The target was a CYTH domain-containing protein from unclassified Candidatus Absconditabacteria.

Target sequence: MAVEYETKVLNIDVEAVKQQLKELGAVFVGKKNFRRYVYDMNPPQAEKRMRLRTDGKITTLTIKHIVDRKAIDGVQEREVGVEDFDQMNTLLEQLDYRAKSYQENVRESFILGDCNLEVDSRPLIPAYLEIEGPNKEAVVEVLRKLSVSGEVTSENTTEVYKRYGINIKDYPTLSFS

Starting minibinder: GEEERRRRIHPQLQDAYYEARDFRAWVLRLHKAGALTEEQYRSLSAQQWEMMKEAHRLAALLQ

Predicted starting complex, target first:
Amino acid sequence: MAVEYETKVLNIDVEAVKQQLKELGAVFVGKKNFRRYVYDMNPPQAEKRMRLRTDGKITTLTIKHIVDRKAIDGVQEREVGVEDFDQMNTLLEQLDYRAKSYQENVRESFILGDCNLEVDSRPLIPAYLEIEGPNKEAVVEVLRKLSVSGEVTSENTTEVYKRYGINIKDYPTLSFS
Amino acid sequence: GEEERRRRIHPQLQDAYYEARDFRAWVLRLHKAGALTEEQYRSLSAQQWEMMKEAHRLAALLQ
Repeated sequence: MAVEYETKVLNIDVEAVKQQLKELGAVFVGKKNFRRYVYDMNPPQAEKRMRLRTDGKITTLTIKHIVDRKAIDGVQEREVGVEDFDQMNTLLEQLDYRAKSYQENVRESFILGDCNLEVDSRPLIPAYLEIEGPNKEAVVEVLRKLSVSGEVTSENTTEVYKRYGINIKDYPTLSFS
Repeated sequence: GEEERRRRIHPQLQDAYYEARDFRAWVLRLHKAGALTEEQYRSLSAQQWEMMKEAHRLAALLQ
């Protein structure tokens, strides 16, 4: 049975939404500033990628090896914590690993009613709100309480970028600067 | 600023909240991969939302 317990509201006014959440008594959970580099292996190997990620507090380096895309054990991962995102990238560059992509996003998380809400800001597109709940009725109730005028969709991030004429693959760097 | 005027999750619950979110992401990933029976998926999903519901209750109490 498919679970339809999450939705996005596109093209939001971030400050207006946050003010409405405050007035409705929503609990602010936290703000995360995500940054990530993706690297090919050197020399390149099919189905093997390296990623350096941070959420602003915790940074990790991960090697992912896709053995069989359709099996649960078809993706193998090894992950370690690293202390500094920028210094790790510099080290990797000195080892001749150059990132093939770099991306940023900012996510602010809230609780309202039985739902988790996130205001997600990404480069080149308007911010959007994600709502996730235990059932459809909970999500619909949150939507009813919020006076947002954006478009409701179930599209993933790649599809959302395409709405704005952006193919993510054409942007090796997606940053706010 | 705005941080000073908003209801905020208790700092000790913040990490637990994010861990519960990560667990749900894994349940969804396993279901999409076909690794769970429908009964297993429903059971894990229900348990995840009961945990999230408790996190929401504690966030309201421990402000």

All structures and effects on binding were computed, and none was tested by experiment.

In the first trial, when His56Tyr was introduced into the starting template, predicted binding fell sharply. His56, on the binder's second helix, had rested against the target's Ile111, Asp114 and Cys115, hydrogen bonding to Asn116 and the Gly113 backbone. The variant had no reliable placement, perhaps because the longer tyrosine could not reproduce that arrangement.

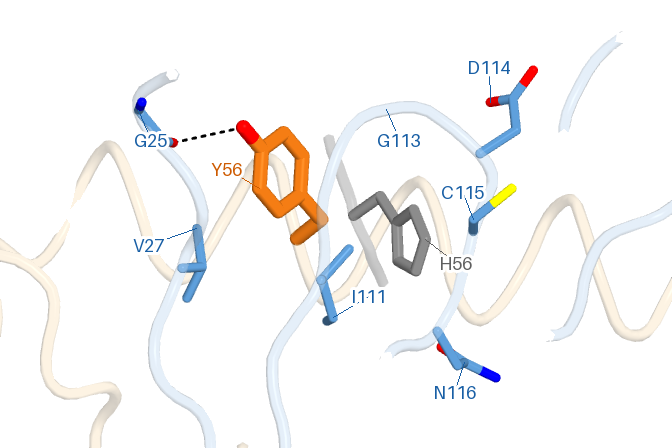
His56Tyr near target Ile111, Gly113 and Asn116, with the old side chain gray, the new one orange and target residues blue. Only one of the repeated predictions is pictured each time, with dashes for its possible hydrogen bonds; the text counts only contacts that most of the models share.

Next came His56Gln, and predicted affinity was again much worse. Glutamine can donate and accept hydrogen bonds, yet no dependable complex emerged. Polarity alone apparently could not replace histidine's compact ring.

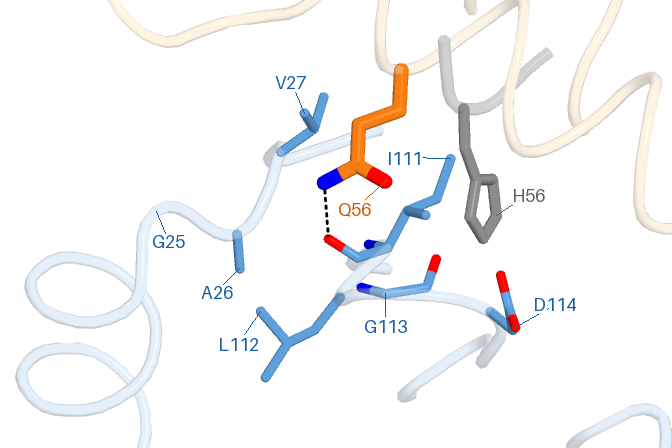
His56Gln with target Val27, Ile111, Gly113 and Asp114.

Carrying Tyr17Ile, the binder was severely impaired in modeled binding. Tyr17, on the first helix, had covered the target's Val29, Ile111 and Asn116 and hydrogen bonded to that asparagine. Isoleucine kept the hydrophobic character but lacked the reach and the hydroxyl, which may explain why its pose was uncertain.

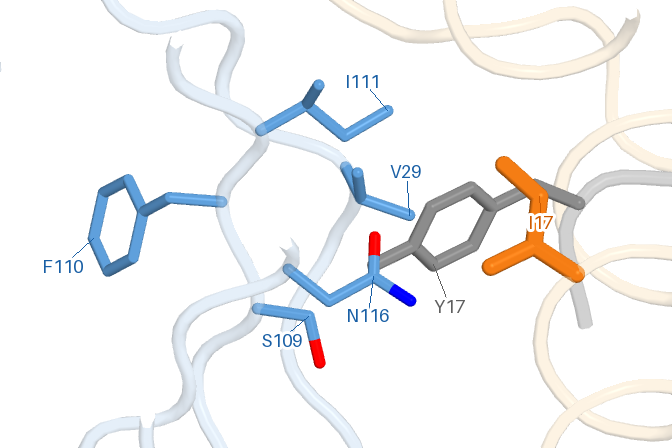
Tyr17Ile with target Val29, Ile111 and Asn116.

Arg24His made the binder far less sticky in the prediction. Arg24, also on the first helix, had lain against the target's Glu132 in a salt bridge. Histidine, shorter and mostly neutral, probably could not sustain that pairing, and the binder found no convincing position.

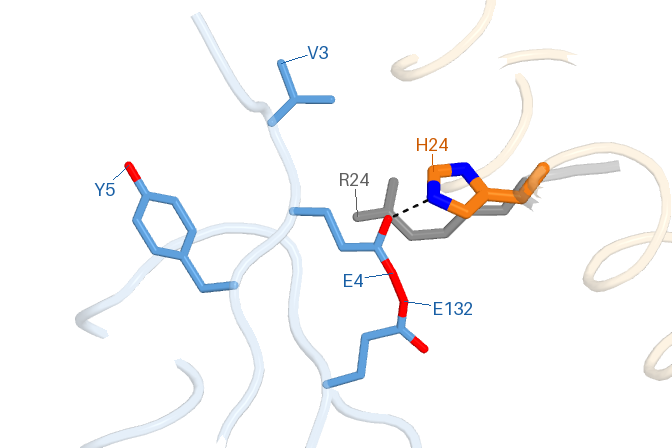
Arg24His with target Glu4 and Glu132.

When Tyr18Asp was introduced, computed binding declined steeply. The first-helix tyrosine had leaned on the target's Val29 and Lys32. Aspartate might seem a good partner for lysine, but the complex became uncertain, suggesting that the ring's broad surface mattered more than a possible charge pair.

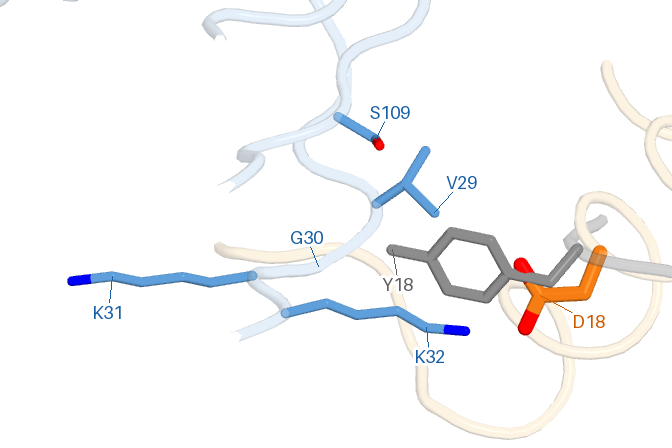
Tyr18Asp, laid onto the template's pose, with target Val29 and Lys32.

The following trial was Tyr17Glu, and expected affinity worsened greatly, with no trustworthy pose. It put a charge where the ring had met the target's Val29 and Ile111. Taken with isoleucine, this suggested a need for aromatic shape, a hydroxyl, or both.

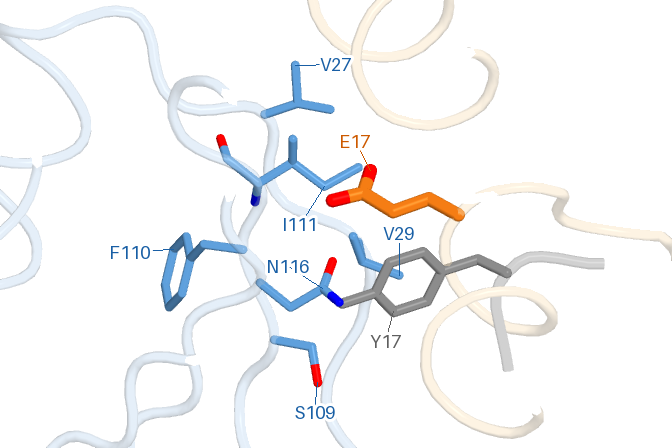
Tyr17Glu, laid onto the template's pose, with target Val29, Ile111 and Asn116.

With His56Leu, the binder was predicted to be badly impaired, and could not be placed with confidence. Leucine could offer packing to the target's Ile111, but no side-chain hydrogen bonds to Gly113 or Asn116. All the replacements pointed toward a site needing histidine's shape and polarity together.

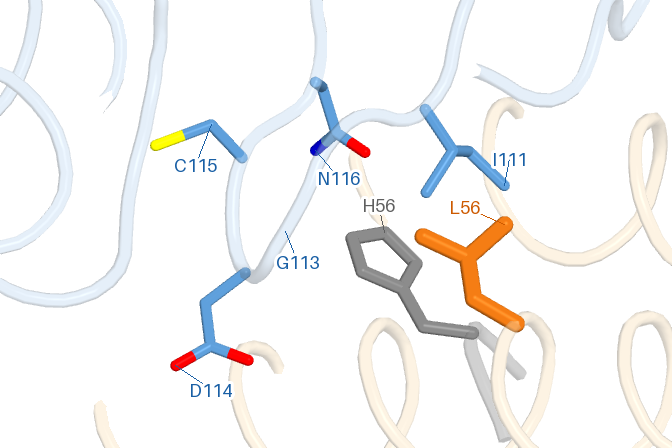
His56Leu, laid onto the template's pose, with target Ile111, Gly113 and Asn116.

Arg5Trp rendered the modeled binder stickier. Near the start of the first helix, Arg5 had only grazed the target's Lys22. Tryptophan settled against Lys18, Leu21, Lys22, Ala26, Phe28 and Phe110 and hydrogen bonded to the Ala26 backbone, so covering this largely hydrophobic patch plausibly helped.

The pose also shifted. The binder's Arg6 left target Lys22 and paired with Glu108, though close to the like-charged Lys31. Binder Arg7 lost its hold on Gly25, while Gln14 gained packing against Val29. This variant became the template.

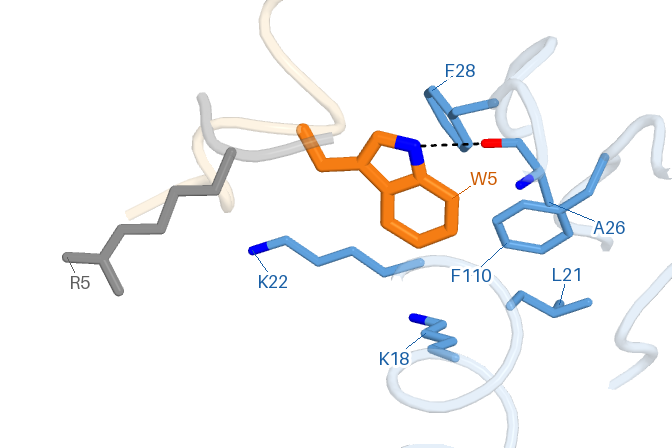
Arg5Trp with target Leu21, Lys22, Ala26, Phe28 and Phe110.

When Arg21Lys was introduced into that template, predicted binding improved. On the first helix, Arg21 had formed salt bridges with the target's Glu118 and Glu132 while sitting near its positive Arg107. Lysine kept the bridges without that close approach, probably easing repulsion. The substitution was carried forward.

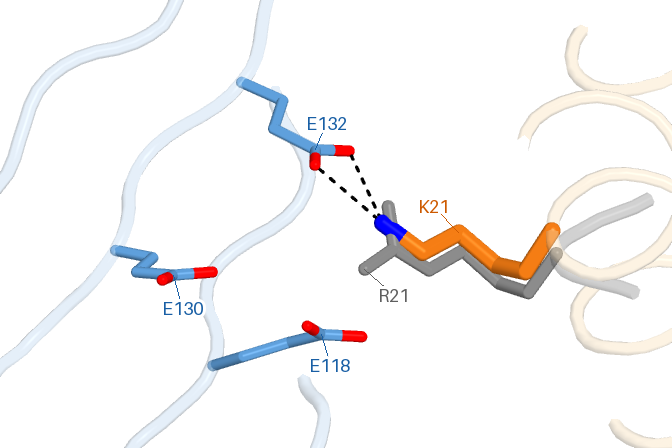
Arg21Lys with target Glu118, Glu130 and Glu132.

Then came Gln14Asn, and computed affinity dropped a long way. Gln14, on the first helix, had touched the target's Val29 and hydrogen bonded to its backbone. Asparagine offered the same amide on a side chain one carbon shorter. The model gave no secure pose, so reach seemed critical.

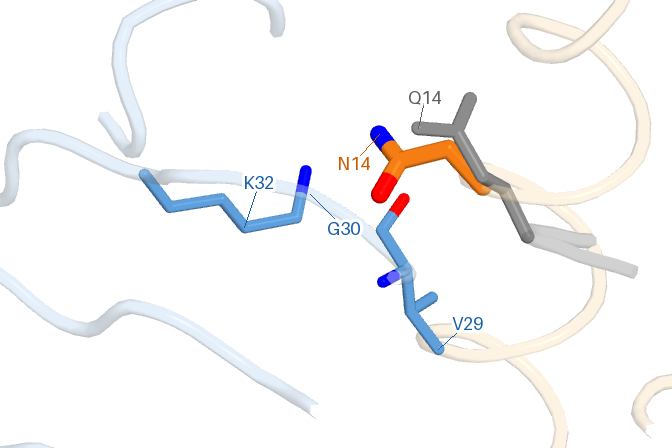
Gln14Asn with target Val29, Gly30 and Lys32.

Carrying Gln48Tyr, the binder improved in predicted binding. Gln48, on the second helix, had scarcely reached the target's Glu4. Tyrosine lay against Glu132 and hydrogen bonded to it and to Asn116, apparently putting an underused position to work. Elsewhere, the binder's His10 gained a hydrogen bond to the Val29 backbone, Tyr41 bonded to Glu4, and Trp49 met Asn116. This became the new template.

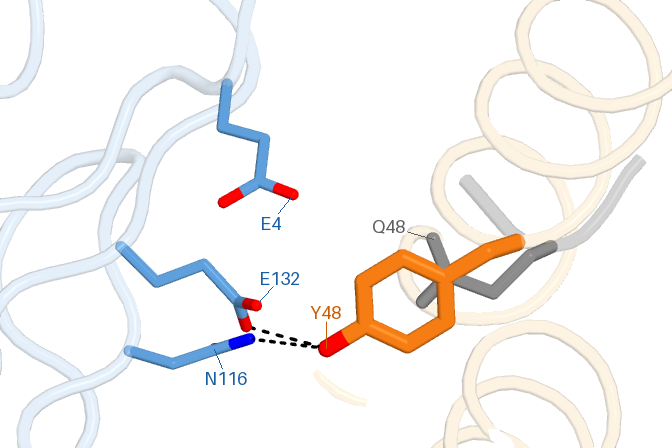
Gln48Tyr with target Glu4, Asn116 and Glu132.

Ala59Lys left the binder much less sticky in the model. Lysine, like the alanine before it, rested on the target's Val27 and Ile111 from late in the second helix. However, the binder's His10 lost its hydrogen bonds to the Phe28 and Val29 backbone, and Gln14 lost its packing on Val29. Trp5 regained contact with target Lys18, Leu21 and Lys22, evidently without compensating. A long, charged side chain on this hydrophobic spot may have nudged the binder out of position.

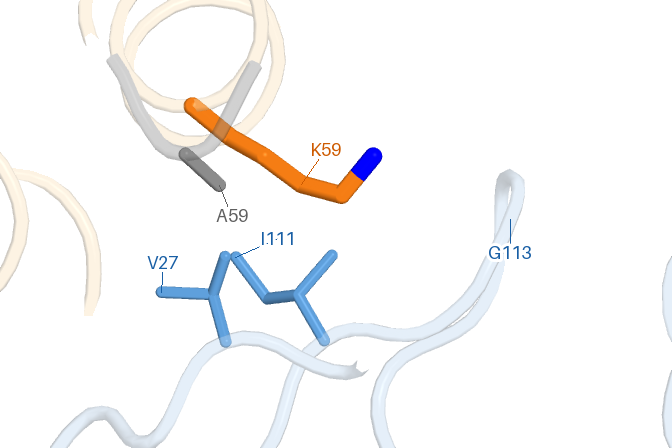
Ala59Lys with target Val27, Ile111 and Gly113.

When Glu38Ala was introduced, predicted binding held steady. This second-helix glutamate had merely brushed the target's Met1, and alanine made no lasting contact, so there was probably little to lose. The template stayed as it was.

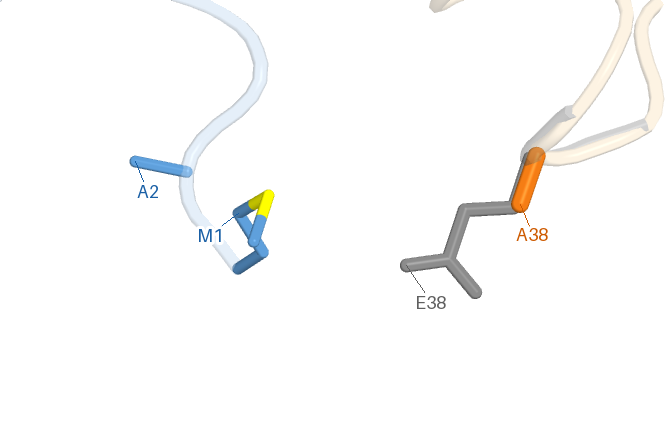
Glu38Ala with target Met1 and Ala2.

For Gln40His, expected affinity was roughly maintained. Gln40, on the same helix, had only skimmed the target's Ile72, and histidine found no stable partner. The substitution was not kept.

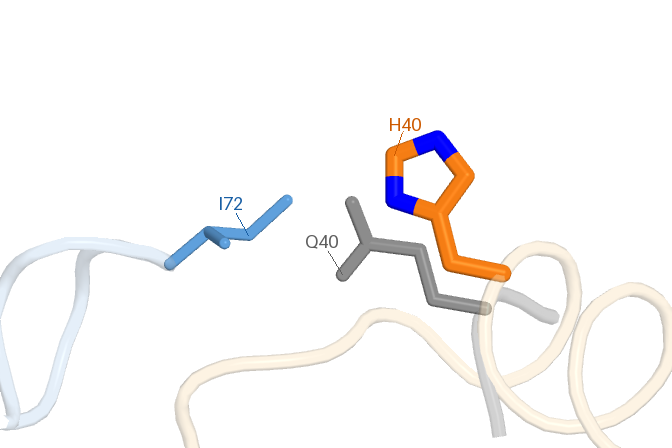
Gln40His with target Ile72.

With Arg29Ser, the binder was essentially unchanged in modeled binding. On the first helix, Arg29 had paired with the target's Glu77 but lay near the like-charged Arg51. Serine gave up both the attraction and the repulsion and hydrogen bonded to Lys64, perhaps an even trade. The template retained arginine.

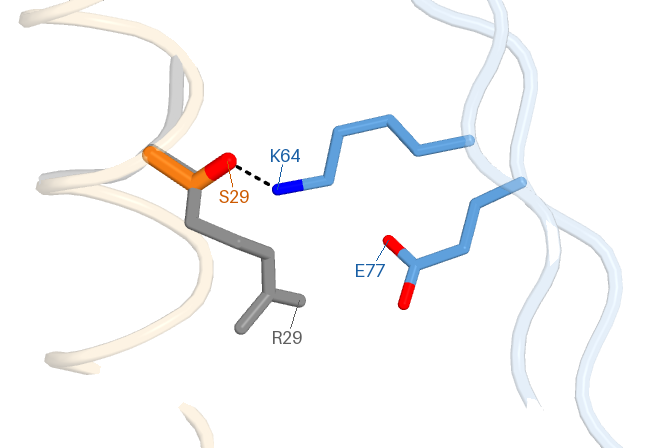
Arg29Ser with target Lys64 and Glu77.

Ala33Gln made the binder neither clearly more nor less sticky in the prediction. At the far end of the first helix, alanine had been at the fringe of the target's Arg69 and Val75, and glutamine added only a glancing touch on Lys70. The binder's Ala35 gained contact with target Ala71, while Arg29 lost its salt bridge to Glu77. These changes may have canceled, and the substitution was left out.

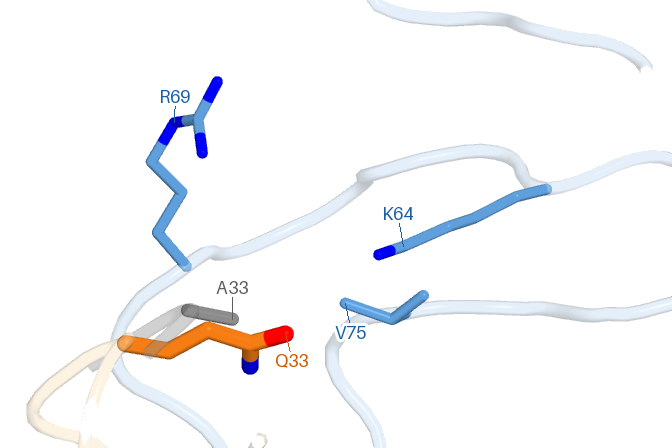
Ala33Gln with target Lys64, Arg69 and Val75.

The best design overall carried Arg5Trp+Arg21Lys+Gln48Tyr. It had a confidently modeled interface and was predicted to bind far better than the start.

Final sequence: GEEEWRRRIHPQLQDAYYEAKDFRAWVLRLHKAGALTEEQYRSLSAQYWEMMKEAHRLAALLQ

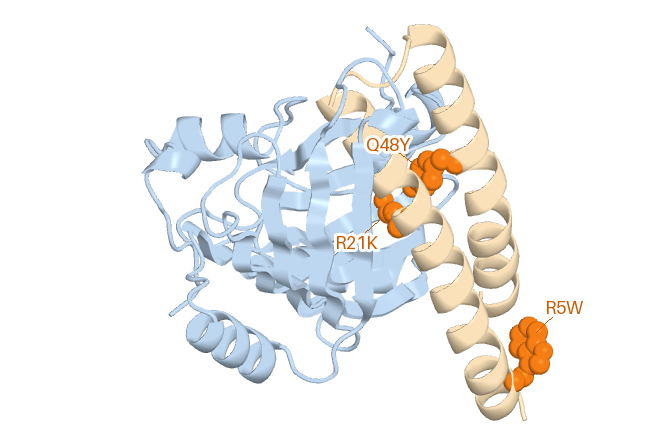
The final complex, with the target pale blue, the binder pale orange and the side chains that differ from the start as orange spheres.

What, then, did this target want? The predictions favored aromatic binder residues, Tyr17 and Tyr18, over the target's Val29 and its surroundings, with Gln14 long enough to reach the backbone beside His10. They favored His56 for combined packing and hydrogen bonding near target Gly113 and Asn116, and a small Ala59 against Val27 and Ile111. The target's acidic Glu118 and Glu132 suited positive partners, lysine at binder position 21 and arginine at 24, with Tyr48 linking Glu132 to Asn116 and Trp49 lying alongside. Tryptophan at binder position 5 was favored too, although its contacts did not persist in the final model, leaving its role uncertain.

The predictions argued against replacing the central rings, shortening the side chains at binder positions 14 and 24, or putting a long, charged residue at 59. The substitutions tried at 29, 33, 38 and 40 made little difference. The computed gains came from giving loosely engaged positions an aromatic side chain, and from keeping salt bridges while avoiding a nearby like charge.